# An antibody Fv against a Pseudoxanthomonas acyl carrier protein

The binder covers a mostly helical, acid-rich surface of an acyl carrier protein from Pseudoxanthomonas. Aspartate and glutamate side chains lie around exposed isoleucine and leucine residues, with a few loop residues at the margins. All structures and outcomes here are computational predictions, and none has been tested experimentally.

Target sequence: MNEKDRILDRLRTMLQERFDADPNQVTEETKLSQLGVDSILMADMMIDIESDLDFTFKTLDLPKNPSVGDVVRLIQESMQPAG

Starting design: VH: QVQLQQSGADLVRPGASVKLSCTASGFTFRKLPIHWVKQRPEQGLEWIGRIYFKSGKAKYAPKFQDKATLTADTSSNTAYLQLSSLTSEDTAVYYCGRLSEDSSWGQGTTLTVSS VL: DIVMTQSQKLMSTSVGDRVSITCKASQIIDSLLAWYQQKPGQSPKPLIYLADTRFTGVPDRFTGSGSGTDFTLTINNVQSDDLADYFCLQFLQLPYTFGAGTKLELK

Structure prediction before any mutation:
């Protein structure tokens, strides 16, 4: 299982535990708003992601109405060593 | 509309513990965390922590890590703030609230700690 | 912890005026800032989130601006009902922290 798939599975678990999202229906295309995660809740969720995955986001640059895939991308970018 | 009803005012002695409640009414509150805030006139508003109902997972401000315990009971739609080893510094109004785009706050509970 | 500084503790104004209340963060918080209104004996009432977006039901005479570290709540055409304490809140990181507040009163 590659890094992206591991991150996605961890997000599925988090979304299930906190927001009662069905992990079998969560894909990279899923919009967080569809799961009841608004912009303020998103900020709190990003704090939990840092804690659960033991890293710090390099940037919080997400599009409006972000997808799960957008969050995965941001996590991957933030886990890369600085060049 | 979600409304948050908090327990009534309480007068307690130093050294005791107290458990404050915050009951949600309305639909779909289980997915939202409940936040707790302390307010004193000269110290303003202080965030205590928040808890997710389903998981029971809470996070605390470091200042309250050893003072406060957050719990939740999904069957009664109630969140609790327990404060231990009470001192006069714990005298305050305590609010529960949702921090979301449709934010809502309870009416506050006045706690007085007095000998 | 991120310190939120509201340098204006008390502001005197008149009905119909335009007032600006400032809030400065001790580090960059992007736009993760909210404004709250509180009247004596009441719980905080939400006004603005994400620095510039009004909560539902908030009159358009309340506007928020700023990003990074410097933020402003502007109240146009002040009404007597707007006389209250105003607090900023950062929600970038835990612990969430509030400014000490700015009291708006009549001259």
């Amino acid at each position: 299982m590659n890094e992206k798939d591991r991150i996605l599975d961890r997000l599925r678990t988090m979304l299930q535990e906190r927001f009662d999202a069905d992990p079998n229906q969560v894909t990279e295309e899923t919009k967080l708003s569809q799961l009841g995660v608004d912009s303020i809740l998103m900020a709190d969720m990003m704090i939990d992601i840092e804690s659960d995955l033991d890293f710090t986001f390099k940037t919080l640059d997400l599009p409006k109405n972000p997808s799960v895939g957008d969050v995965v991308r941001l996590i991957q970018e933030s886990m890369q060593p600085a060049g | 509309q979600v409304q948050l009803q908090q327990s009534g005012a309480d007068l307690v002695r130093p050294g005791a513990s107290v458990k404050l409640s915050c009951t949600a009414s309305g639909f779909t509150f289980r997915k939202l965390p409940i936040h707790w805030v302390k307010q004193r006139p000269e110290q303003g508003l202080e965030w205590i922590g928040r808890i997710y109902f389903k998981s029971g997972k809470a996070k605390y401000a470091p200042k309250f890590q050893d003072k406060a315990t957050l719990t939740a009971d999904t069957s009664s739609n109630t969140a609790y703030l327990q404060l231990s080893s009470l001192t006069s510094e714990d005298t305050a109004v305590y609010y529960c609230g949702r921090l979301s785009e449709d934010s809502s706050w309870g009416q506050g509970t006045t706690l007085t700690v007095s000998s | 912890d991120i310190v939120m500084t509201q340098s204006q503790k008390l502001m005197s104004t008149s009905v119909g005026d335009r007032v600006s209340i400032t809030c400065k963060a001790s580090q960059i918080i992007d736009s993760l800032l909210a404004w709250y209104q509180q009247k004596p004996g009441q719980s905080p009432k939400p006004l603005i989130y994400l620095a510039d977006t009004r909560f539902t039901g908030v009159p358009d005479r309340f506007t928020g601006s700023g990003s990074g570290t410097d933020f402003t709540l502007t109240i146009n055409n002040v009404q007597s009902d707007d006389l209250a304490d105003y607090f900023c809140l950062q929600f970038l990181q835990l612990p969430y922290t509030f400014g000490a507040g700015t009291k708006l009163e009549l001259k």

Numbering runs sequentially along each chain and follows no antibody scheme. Each mutant is built on and compared with the working design, the best so far, which is initially the starting design.

## The Asp38 to Asp48 stretch and its surroundings

Mutating heavy-chain Arg50 to Gln and light-chain Leu94 to Met greatly reduces predicted binding. In the working design, Arg50 forms salt bridges with target Asp44 and Asp48, and Leu94 rests on target Ile47. The mutant has no reliable pose, so its contacts are unknown. A neutral glutamine cannot balance those acids, which is a plausible cause.

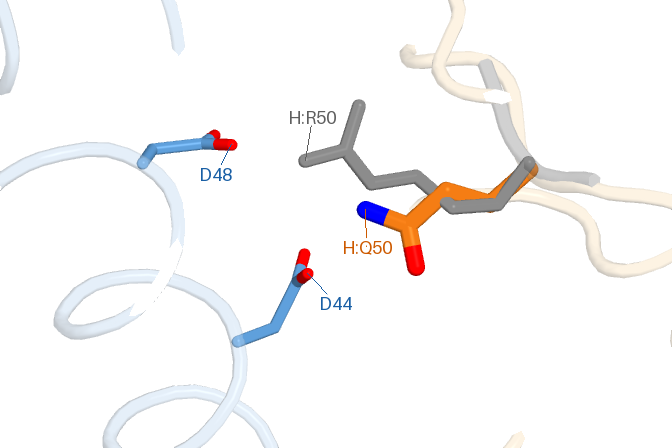
Heavy-chain Arg50 to Gln, laid onto the earlier pose near target Asp44 and Asp48, with the old side chain gray, the new one orange and target residues blue. Here and below, any dashes link polar atoms that lie close in one sampled model; the discussion ignores those that don't recur across predictions.

With heavy-chain Ser100 to Asn and light-chain Tyr49 to Ser, the Fv is predicted to bind much more weakly. Asn100 keeps the serine's contact with target Leu41 and adds Asp38, while Ser49 trades the ring's packing on target Ile40 for a hydrogen bond to Ser39. The light chain gains polar contacts with target Lys64, but heavy-chain Glu101 loses its hydrogen bonds to Ser39. The new contacts seem a poor exchange for the old.

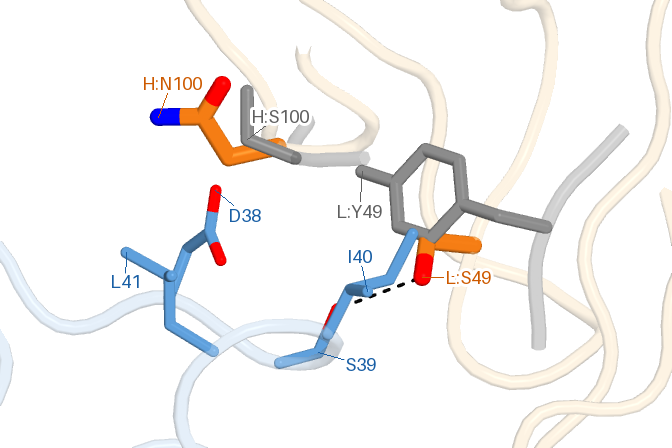
Heavy-chain Ser100 to Asn and light-chain Tyr49 to Ser, with target Asp38, Ser39, Ile40 and Leu41.

Heavy-chain Ser55 to Thr together with Ser100 to Arg is predicted to be severely damaging. The serines lie against target Glu17 and Leu41, respectively, and the mutant cannot be placed with confidence. A long, charged arginine may fit badly beside the leucine.

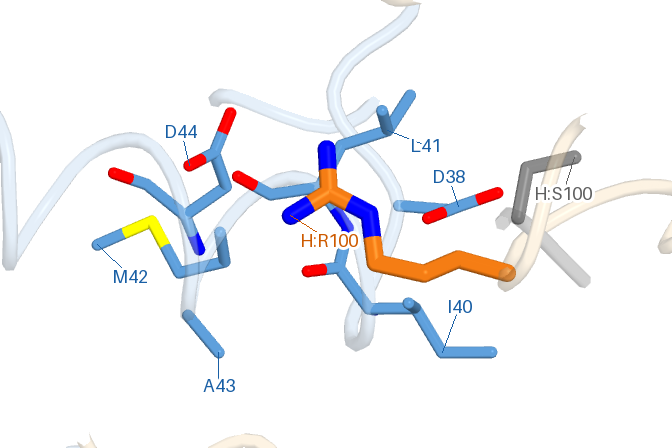
Heavy-chain Ser100 to Arg, laid onto the earlier pose near target Asp38, Ile40 and Leu41.

Predicted affinity decreases sharply with light-chain Asp30 to Trp and Phe91 to Trp. Asp30 only grazes target Leu60, whereas Trp30 packs against Thr59 and Leu60. Trp91 retains the phenylalanine's contacts with target Ile40 and Ala43 and adds Ser39. Across the interface, heavy-chain Lys59 loses its hydrogen bond to target Ser51. The bulky rings may shift the fit, but the contacts do not explain so large a drop.

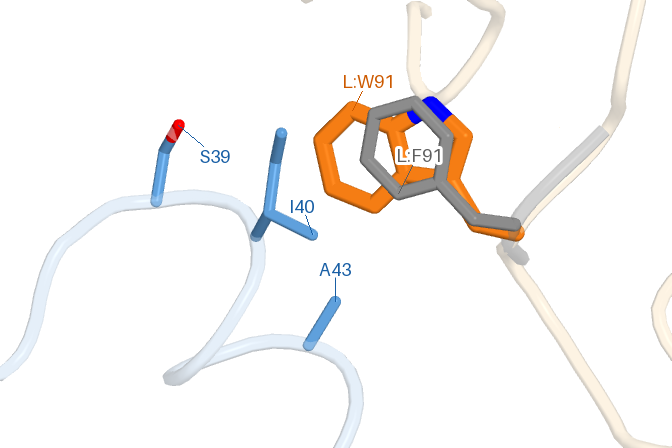
Light-chain Phe91 to Trp, with target Ser39, Ile40 and Ala43.

## The Asp20 edge and the interface center

Predicted binding is essentially unchanged by heavy-chain Lys54 to Asn with light-chain Leu32 to Lys. Lys54 packs on target Asp20 and forms a salt bridge with it, while Asn54 only skims that region. Lys32 packs on target Ala43, which the leucine hardly reaches. Either the salt bridge contributes little or the two changes offset each other. Neither mutation is kept.

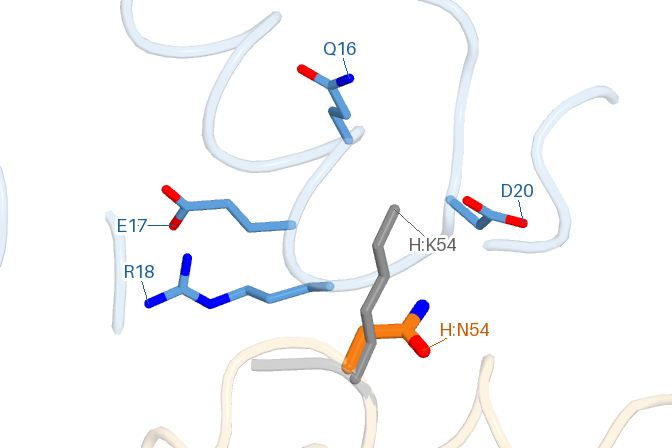
Heavy-chain Lys54 to Asn, with target Gln16, Glu17, Arg18 and Asp20.

Combining heavy-chain Arg30 to Gln and Leu99 to Pro causes a large decrease in predicted affinity. Gln30 loses a marginal contact with target Arg18. Pro99 packs more closely on target Ile40 than the leucine does, but neighboring Ser100 leaves target Leu41 and Glu101 loses a hydrogen bond to target Ser39. Proline restricts the backbone and may reshape CDR-H3.

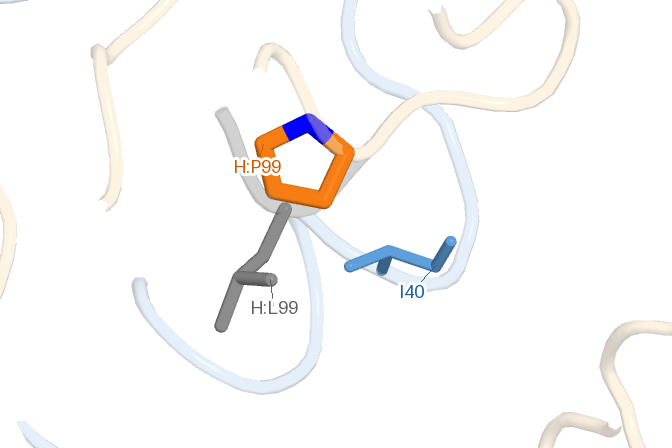
Heavy-chain Leu99 to Pro, with target Ile40.

The mutant carrying heavy-chain Ser100 to Lys and light-chain Tyr49 to His is predicted to bind far more weakly. The original residues cover target Leu41 and Ile40, and no dependable pose emerges without them. Asn, Arg and Lys at position 100 all accompany large losses, suggesting a preference for a small side chain, although each comes with a second mutation.

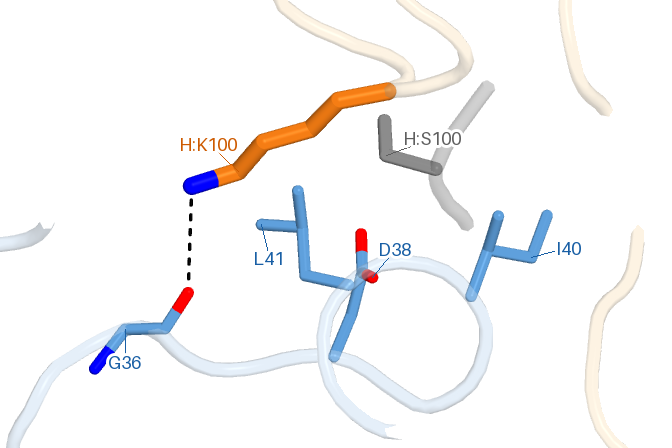
Heavy-chain Ser100 to Lys, with target Gly36, Asp38, Ile40 and Leu41.

For heavy-chain Arg50 to Tyr with light-chain Tyr96 to Met, predicted binding is greatly reduced. Tyr96 lies only loosely against target Asp44 and Ile47, so removing the arginine's salt bridges to Asp44 and Asp48 seems the likelier cause. The pose is too uncertain to confirm this.

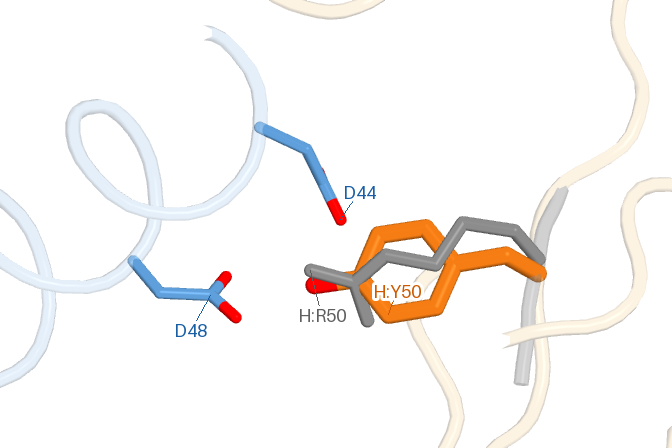
Heavy-chain Arg50 to Tyr, laid onto the earlier pose near target Asp44 and Asp48.

Pairing heavy-chain Tyr52 to Arg with light-chain Tyr96 to Asp is predicted to be highly damaging. Tyr52 packs on target Arg18 and Phe19 and hydrogen-bonds to Asp44. Arg52 gains salt bridges to Asp44 and Asp48, but loses Phe19 and brings positive charge close to Arg18. Asp96 makes no lasting contact and adds negative charge near an acidic surface. Extra salt bridges apparently do not compensate for these costs.

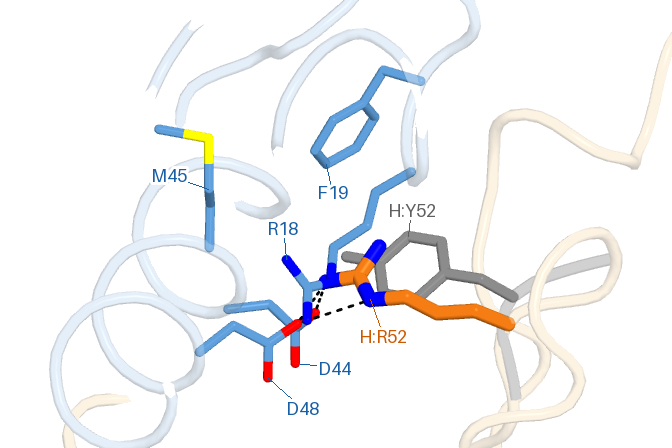
Heavy-chain Tyr52 to Arg, with target Arg18, Phe19, Asp44, Met45 and Asp48.

## Around Glu17 and Ile40

With heavy-chain Lys54 to Asn and Lys57 to Ile, the Fv is predicted to bind more tightly. The lysines' salt bridges to target Asp20 and Glu17 disappear. Instead, Asn54 packs on Asp20, Ile57 packs on Glu17 and Arg18, and heavy-chain Ser55 gains a hydrogen bond to the Glu17 backbone. Shorter, neutral side chains may let CDR-H2 settle closer. Asn54 brings no gain in its earlier pairing, which hints at a role for Ile57 without isolating it. Both mutations enter the working design.

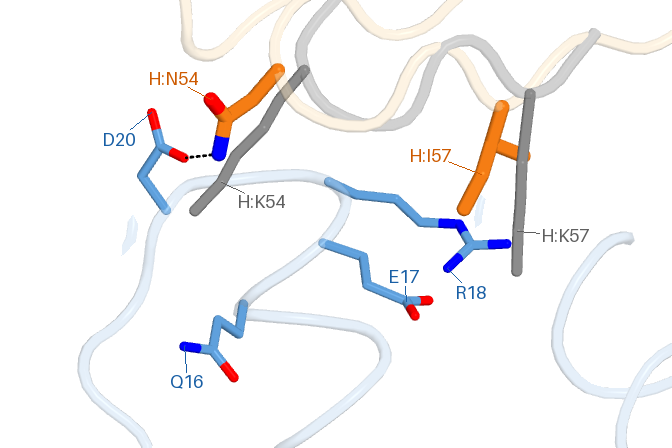
Heavy-chain Lys54 to Asn and Lys57 to Ile, with target Gln16, Glu17, Arg18 and Asp20.

Changing heavy-chain Ile57 to Asp and light-chain Tyr49 to Glu lowers predicted affinity steeply. Asp57 forms a salt bridge with target Arg18 but sits near Asp48, and heavy-chain Ser55 loses its hold on target Glu17. Glu49 gives up packing on target Ile40 and hydrogen-bonds to Ser39, close to Asp38. Both new carboxylates approach target acids, so repulsion probably adds to the cost of lost packing.

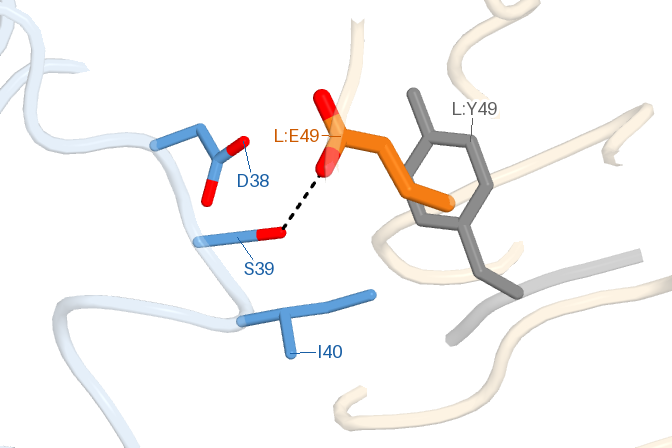
Light-chain Tyr49 to Glu, with target Asp38, Ser39 and Ile40.

Predicted binding is improved by heavy-chain Leu32 to Asn with Phe53 to Pro. Asn32 scarcely reaches target Leu41, on which the leucine packs, and neither residue at position 53 makes steady target contact. The gains appear nearby: heavy-chain Arg30 packs on target Asp20, and Asn54 hydrogen-bonds to the backbone of target Gln16. The benefit may therefore be indirect, through the shapes of CDR-H1 and CDR-H2. Both mutations are carried forward.

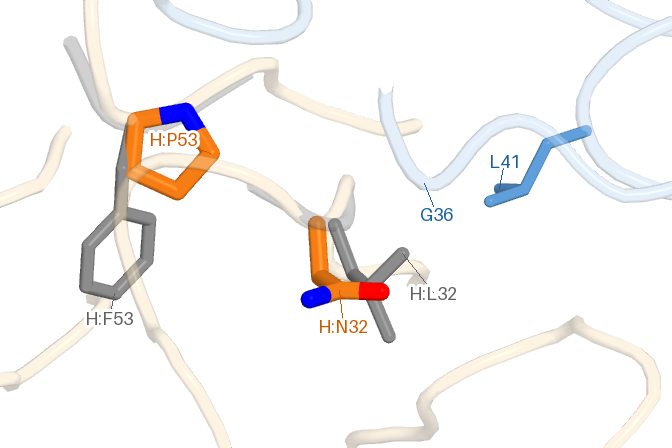
Heavy-chain Leu32 to Asn and Phe53 to Pro, with target Gly36 and Leu41.

## The target's acids and nearby backbone

Predicted affinity decreases with heavy-chain Arg50 to His and Ile57 to Arg. His50 offers a hydrogen bond to target Asp44 in place of salt bridges to Asp44 and Asp48. Arg57 pairs with target Glu17, where the isoleucine packs, but lies close to Arg18. Heavy-chain Asn54 takes over from Ser55 in bonding to the Glu17 backbone. Like Gln and Tyr, a largely neutral His probably cannot replace the charge at position 50.

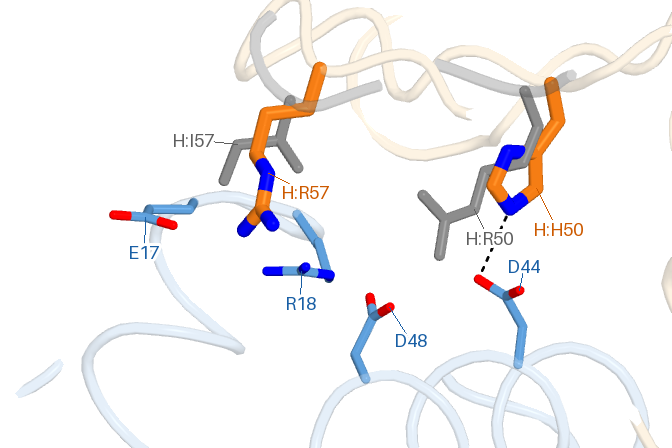
Heavy-chain Arg50 to His and Ile57 to Arg, with target Glu17, Arg18, Asp44 and Asp48.

Heavy-chain Glu101 to Arg plus light-chain Leu50 to Arg is predicted to be damaging. Glu101 sits near the like charge of target Asp38, but hydrogen-bonds to both the backbone and side chain of Ser39 and packs on Ile40. Arg101 retains only the packing and backbone hydrogen bond with Asp38, forming no salt bridge. Light-chain Arg50 merely brushes target Ser39 and Lys64. The glutamate's contacts seem worth more than relief from repulsion.

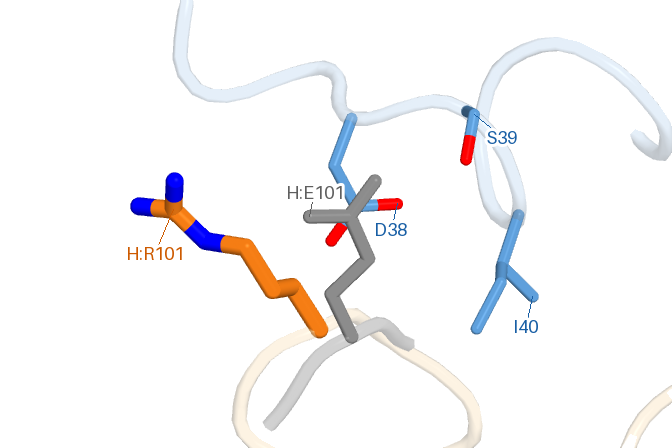
Heavy-chain Glu101 to Arg, with target Asp38, Ser39 and Ile40.

Mutating heavy-chain Asn54 to Asp and light-chain Phe55 to Val reduces predicted binding drastically. Asp54 loses the contacts with target Gln16 and Asp20, and heavy-chain Ser55 and Ile57 let go of target Glu17. Aspartate lacks the amide's hydrogen-bond donor and is probably repelled by these acids. Val55 also fails to keep the phenylalanine's contact with target Ile40, so both mutations may contribute.

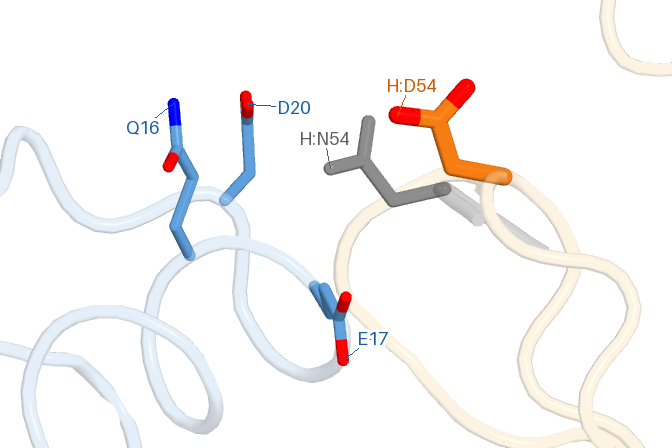
Heavy-chain Asn54 to Asp, with target Gln16, Glu17 and Asp20.

## What the predictions favor

The best design carries heavy-chain Leu32 to Asn, Phe53 to Pro, Lys54 to Asn and Lys57 to Ile, with the light chain unchanged. Its interface is confidently modelled, and it is predicted to bind much more tightly than the starting design.

Final design: VH: QVQLQQSGADLVRPGASVKLSCTASGFTFRKNPIHWVKQRPEQGLEWIGRIYPNSGIAKYAPKFQDKATLTADTSSNTAYLQLSSLTSEDTAVYYCGRLSEDSSWGQGTTLTVSS VL: DIVMTQSQKLMSTSVGDRVSITCKASQIIDSLLAWYQQKPGQSPKPLIYLADTRFTGVPDRFTGSGSGTDFTLTINNVQSDDLADYFCLQFLQLPYTFGAGTKLELK

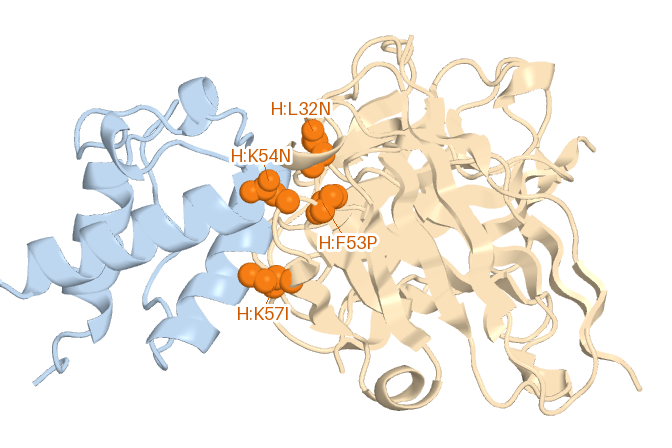
The final complex, with the target pale blue, the binder pale orange and side chains that differ from the start as orange spheres.

Because the mutations come in pairs, preferences at single positions remain inferences. At target Asp44 and Asp48, the predictions favor heavy-chain Arg50, supported by Lys59 at Asp48 and by hydrogen bonds to Asp44 from heavy-chain Tyr52 and light-chain Tyr96. Target Ile40 suits aromatic cover from light-chain Tyr49, Phe55 and Phe91, and Ile47 is met by light-chain Leu94. Target Leu41 suits a small residue at heavy-chain position 100, and Ser39 a hydrogen-bond acceptor such as heavy-chain Glu101.

Along target Gln16 to Asp20, the favored CDR-H2 is neutral: Asn54 and Ser55 bond to the target backbone, Ile57 packs on Glu17, and Tyr52 covers Arg18 and Phe19. Heavy-chain Arg30 supplies a salt bridge to Asp20.

The predictions argue against new carboxylates near the target's acids, arginine beside target Arg18, proline at heavy-chain position 99 and added light-chain tryptophan bulk. They favor keeping the existing packing and hydrogen bonds over trading them for extra salt bridges.